# Shaping a nanobody against a PemK/MazF family toxin

A proline lies in a strand of this target, offering a small nonpolar ring with an arginine beside it. The protein is a type II toxin-antitoxin system PemK/MazF family toxin from a Verrucomicrobiota bacterium, possibly just one domain of it. All structures and binding outcomes here are predicted, not measured.

Target: MRLELFSSVREGDQPNLVCLQNSKLTALPTVLVCPLKESMAMTPLRVRFSLGGKDWVVACDLLRPIHRQGLRPMGYLDEKTSVEIVQTFLRILPGPFAEAGLRPGFRYERRGR

Starting nanobody: QVQLVESGGGLVQAGGSLRLSCAASGFTFDDYYTHWYRQAPGKEREWVAAIHRISGDTHYADSVKGRFTISRDNAKNTVYLQMNSLKPEDTAVYYCNVNEVTRDNQLLSYWGQGTQVTVSA

Numbering runs sequentially along each chain, without an antibody scheme. The proline is target P73, initially surrounded by binder Y33, H35, A50 and H59. Every mutation is in the binder, and each variant is built on and compared with the best design so far.

## The CDR3 loop

Problem: Is the predicted effect of R103V on affinity positive, negative, or null?

Solution: Strongly negative. Binder R103 only grazes target D78, yet valine leaves no reliable model of the complex. So faint a contact does not explain the loss.

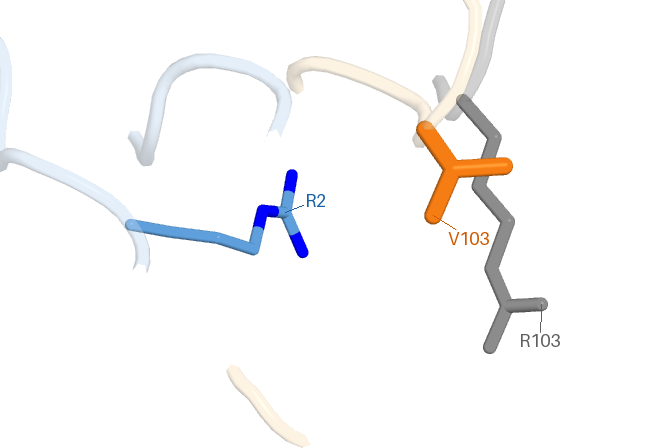
R103V near target R2, with the old side chain gray, the new one orange and target residues blue. In every panel, a dashed line is a polar contact in that particular model; the text follows the consensus of the predictions, so the two can differ.

Problem: Evaluate N105T: is it expected to bind better, worse, or equally?

Solution: Much worse, with no dependable placement. Binder N105 hydrogen-bonds to target D78 and the S50 backbone, touches L51, and pairs backbones with G52. Threonine may lack the reach for those side-chain bonds.

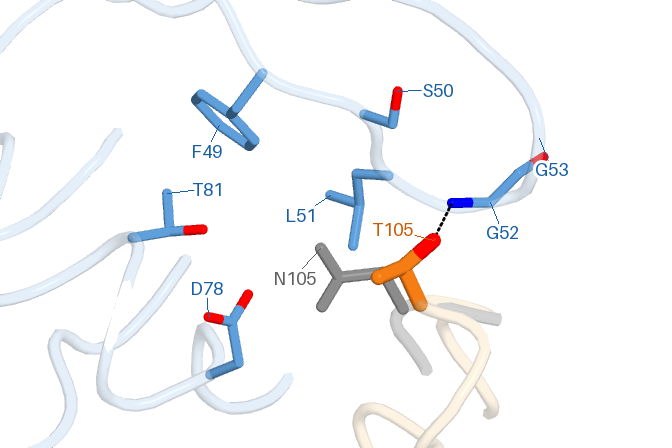
N105T beside target S50, L51, G52 and D78.

Problem: Is N99Q likely to strengthen binding?

Solution: No, probably neutral. The longer amide turns a glancing contact with target M74 into real packing. Contacts appear elsewhere too, but binder Y33 loses its hydrogen bond to target E4. The mutation is not kept.

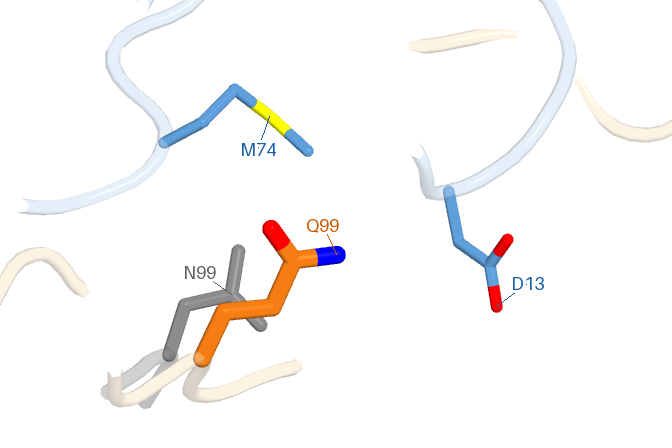
N99Q near target D13 and M74.

Problem: What is the computed effect of E100F with D104N on affinity?

Solution: Essentially null. Neither position holds a lasting target contact before or after, which may be why removing two negative charges matters little. Neither mutation is kept.

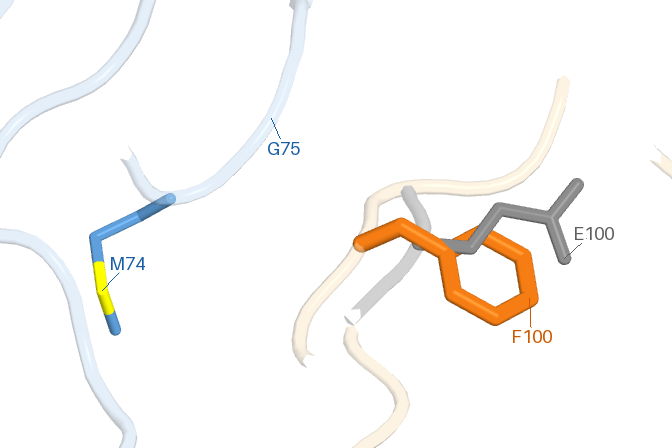
E100F near target M74 and G75.

Problem: Does L107A make a better, worse, or equivalent binder in the model?

Solution: A far worse one, which cannot be docked convincingly. Binder L107 rests against target L51 and G52, and alanine's lone methyl probably covers too little of this nonpolar patch.

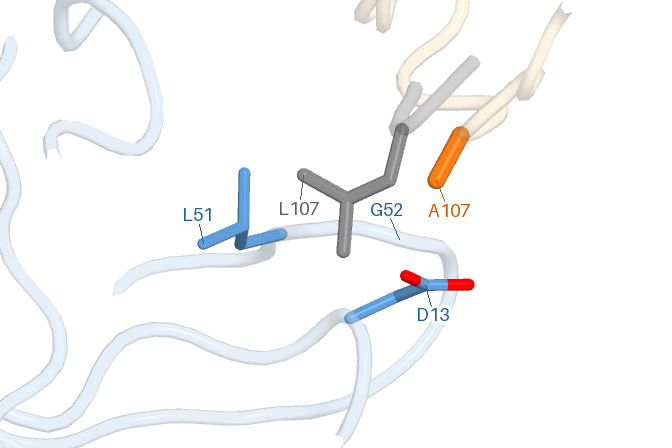
L107A laid onto the earlier pose, near target D13, L51 and G52.

Problem: Are N99V and L107I together likely to strengthen binding?

Solution: Yes, likely. Binder V99 brushes target D13 and M74, I107 retains leucine's contacts with target L51 and G52, and binder N105 adds a hydrogen bond to the target D78 backbone. These branched side chains may steady the loop, though neither can be credited alone. Both carry forward.

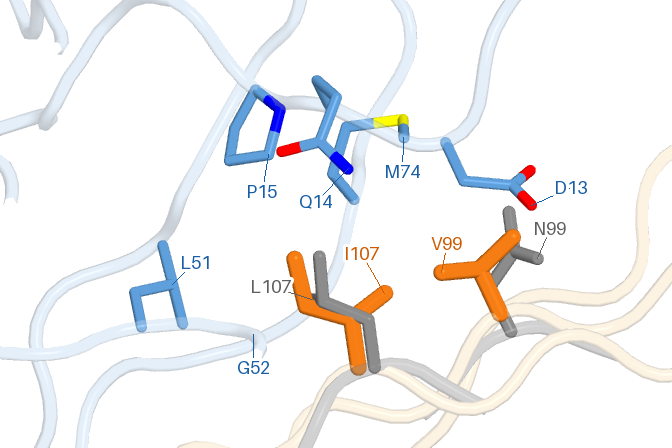
N99V and L107I near target D13, L51, G52 and M74.

Problem: Is the modelled effect of N105R on affinity positive, negative, or null?

Solution: Positive. Arginine gives up asparagine's hydrogen bonds to target D78 but still touches it, keeps the S50 and G52 backbone bonds, and adds packing against S50. A long, positive side chain plausibly suits this stretch beside an aspartate. R105 joins the best design so far.

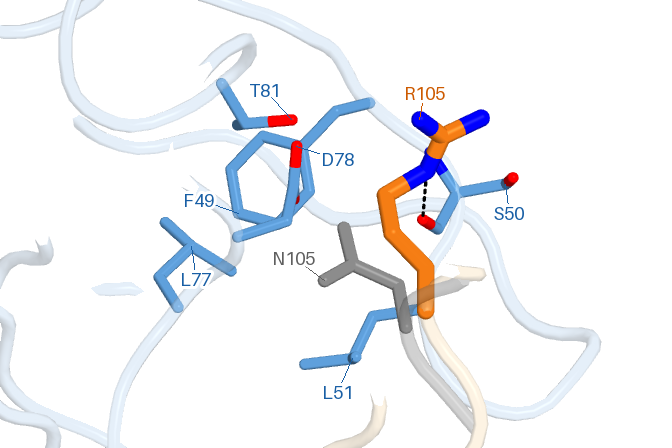
N105R beside target S50, L51, D78 and T81.

Problem: Evaluate Q106W: better, worse, or equivalent predicted binding?

Solution: Far worse, with no credible arrangement of the complex. Binder Q106 only skims target G52. A bulky indole might disturb its interface-bound neighbours, but the contacts do not settle this.

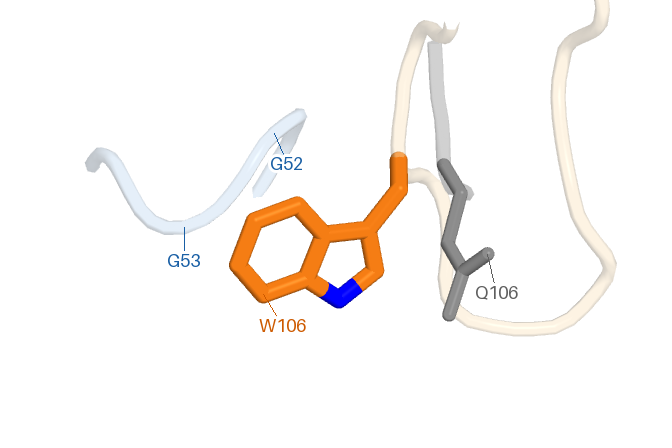
Q106W near target G52 and G53.

## CDR1 and the flank of CDR3

Problem: Is Y33T likely to strengthen binding?

Solution: No, probably neutral. Threonine loses tyrosine's hydrogen bond to target E4 but still lies against P73, suggesting that the bond is dispensable. Y33 stays.

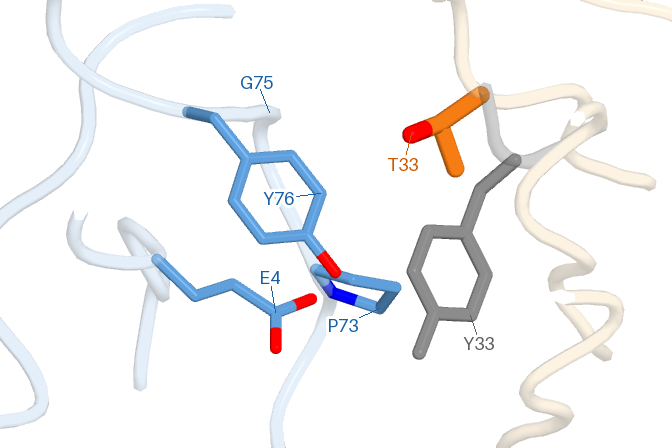
Y33T near target E4, P73 and Y76.

Problem: What effect are R105Y and I107V together predicted to have on affinity?

Solution: A large negative one, leaving no trustworthy complex. Tyrosine replaces the flexible, charged chain along target S50, L51 and D78, while valine trims the side chain covering L51 and G52. Either could be responsible.

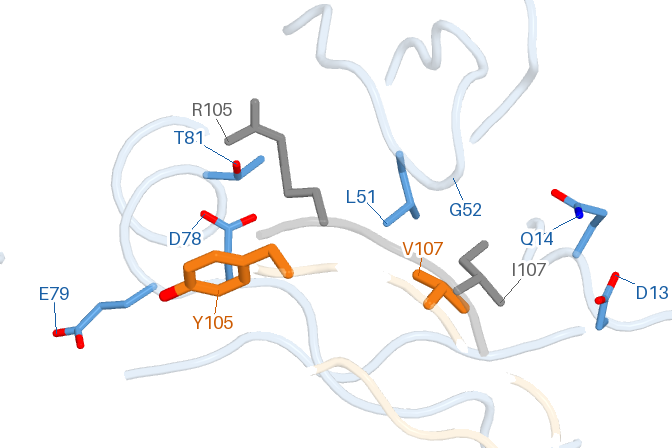
R105Y and I107V laid onto the earlier pose, near target L51, G52 and D78.

Problem: Evaluate R103E with R105Y: is the modelled binder better, worse, or equivalent?

Solution: Much worse, and its position is unresolved. Two positive charges near target D78 vanish and a negative one arrives, which may be unfavourable. R105Y has now appeared in two weakened variants, but never alone.

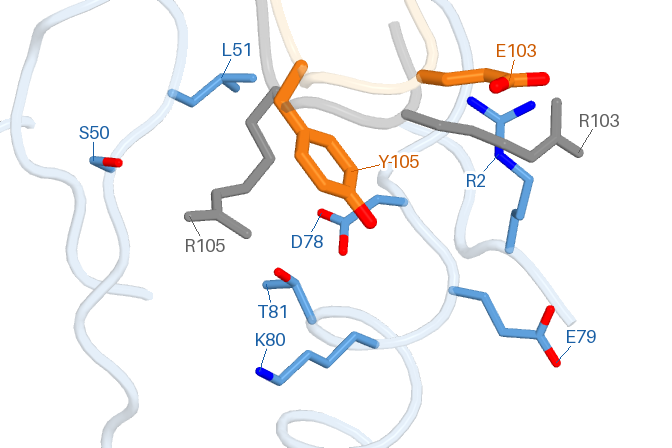
R103E and R105Y laid onto the earlier pose, near target R2, S50 and D78.

Problem: Are D31S and I107V together likely to strengthen binding?

Solution: No, they probably weaken it greatly, and no firm binding mode emerges. Binder D31 had rested against target Y76, and I107 against L51 and G52. The recurrence of I107V makes lost nonpolar bulk a suspect, without clearing D31S.

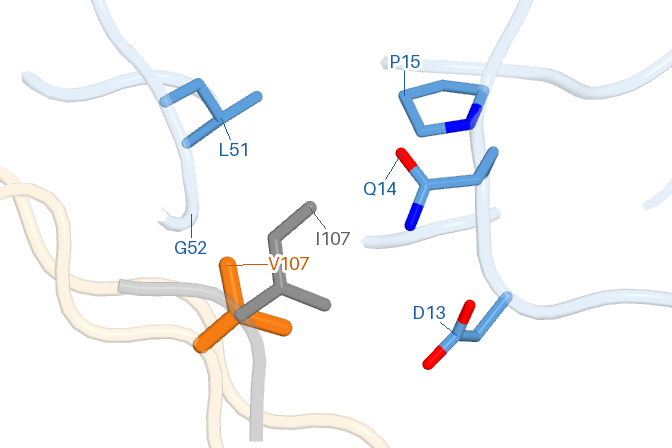
I107V laid onto the earlier pose, near target P15, L51 and G52.

## Around the target's proline

Problem: Is the computed effect of A50F on affinity positive, negative, or null?

Solution: Strongly negative. This CDR2 position touches target P73 with either side chain. With phenylalanine, binder Y33 and V101 gain contacts at target G75, while framework W47 loses its hold on target R10. The ring may be too large, shifting the fit.

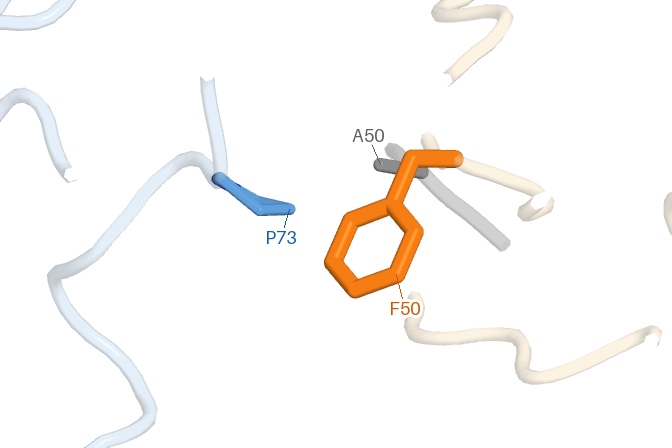
A50F against target P73.

Problem: Does Y33L give better, worse, or equivalent predicted binding?

Solution: About equivalent. Leucine keeps the contact with target P73 and adds M74, while binder H52 takes over hydrogen bonding to target E4. Three quite different side chains thus serve here, all touching the proline. Y33 is retained.

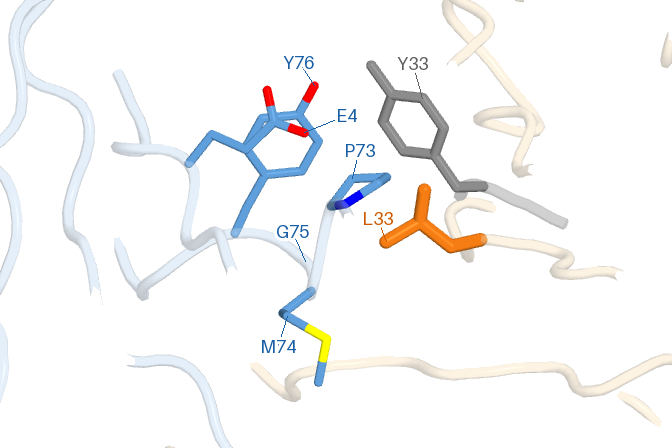
Y33L near target E4, P73 and M74.

## CDR3 and the edge of CDR2

Problem: Is I107W likely to strengthen binding?

Solution: No, it probably weakens it considerably. Tryptophan leaves target L51 and G52 for P15 and M74, and binder V101 trades target L5 for L51. Together with the alanine result, this suggests a space suited to a medium aliphatic side chain.

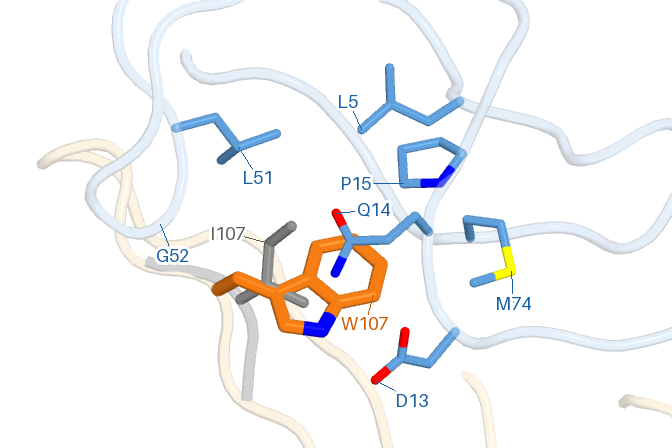
I107W among target P15, L51, G52 and M74.

Problem: What is the expected effect of V101P on affinity?

Solution: Sharply negative, with no reliable docking. Binder V101 nestles against target L5 and Y76 and makes a backbone hydrogen bond to R2. Proline lacks a backbone NH and restricts the loop's shape, and either could spoil that fit.

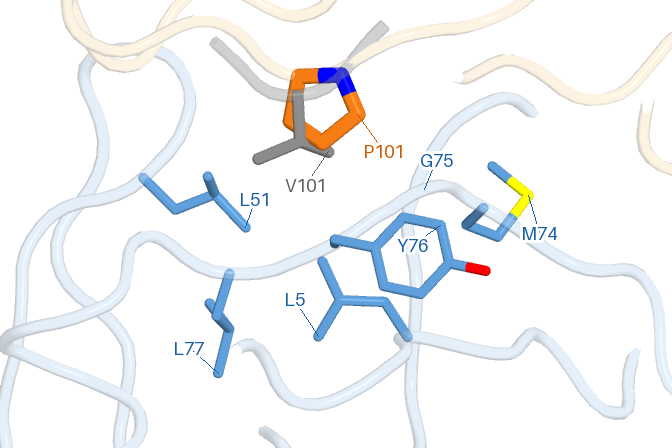
V101P near target L5, G75 and Y76.

Problem: Evaluate R53S: better, worse, or equivalent predicted binding?

Solution: Better, and it is kept. Neither side chain at this CDR2 position stays in contact with the target, so the gain is not directly explained. Elsewhere, binder Y33 gains target G75 and binder S109 gains target D13, while contacts with target R10 and between binder D31 and target Y76 lapse.

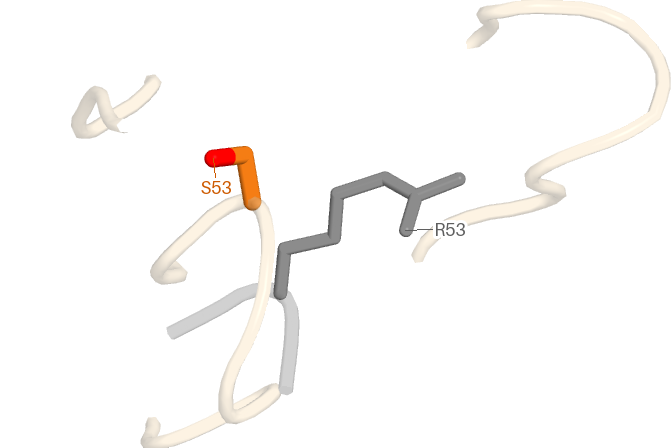
R53S, with no target residue close enough to be drawn.

## What the target asks of a binder

The best design overall carries R53S, N99V, N105R and L107I. It is predicted to bind far better than the start, with a moderately confident interface.

Final nanobody: QVQLVESGGGLVQAGGSLRLSCAASGFTFDDYYTHWYRQAPGKEREWVAAIHSISGDTHYADSVKGRFTISRDNAKNTVYLQMNSLKPEDTAVYYCNVVEVTRDRQILSYWGQGTQVTVSA

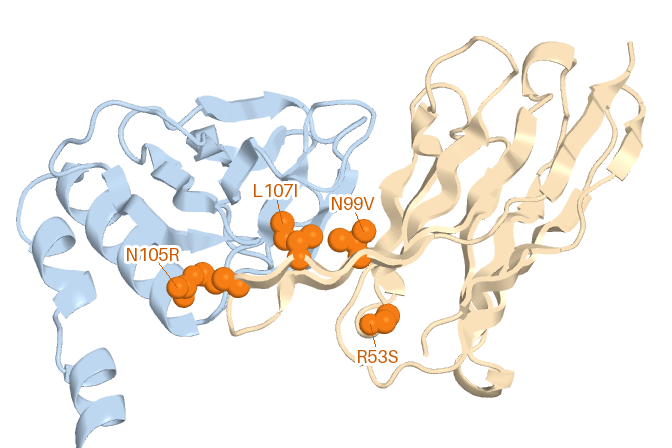
The whole final complex, with the target pale blue, the binder pale orange and side chains that differ from the start as orange spheres.

The predictions favor a CDR3 fitted closely to the target's S50 to G52 stretch. At binder position 105 they prefer arginine, which in the final model bonds to target S50, G52 and T81 and forms a salt bridge with D78. Position 107 suits isoleucine or leucine against target L51 and G52, and V101 supplies nonpolar contact with target L5. Valine at 99, tested only alongside L107I, and serine at 53 complete the preferred set.

Around target P73, the models favor a small residue at binder position 50 and accept tyrosine, threonine or leucine at 33. Binder H35 and H59 also meet the proline, and framework Y37 and W47 meet target R72, though these four are untested.

The predictions argue against threonine at 105, alanine or tryptophan at 107, phenylalanine at 50 and proline at 101. They also disfavor R103V and Q106W, so even a residue that hardly meets the target may not be free to change.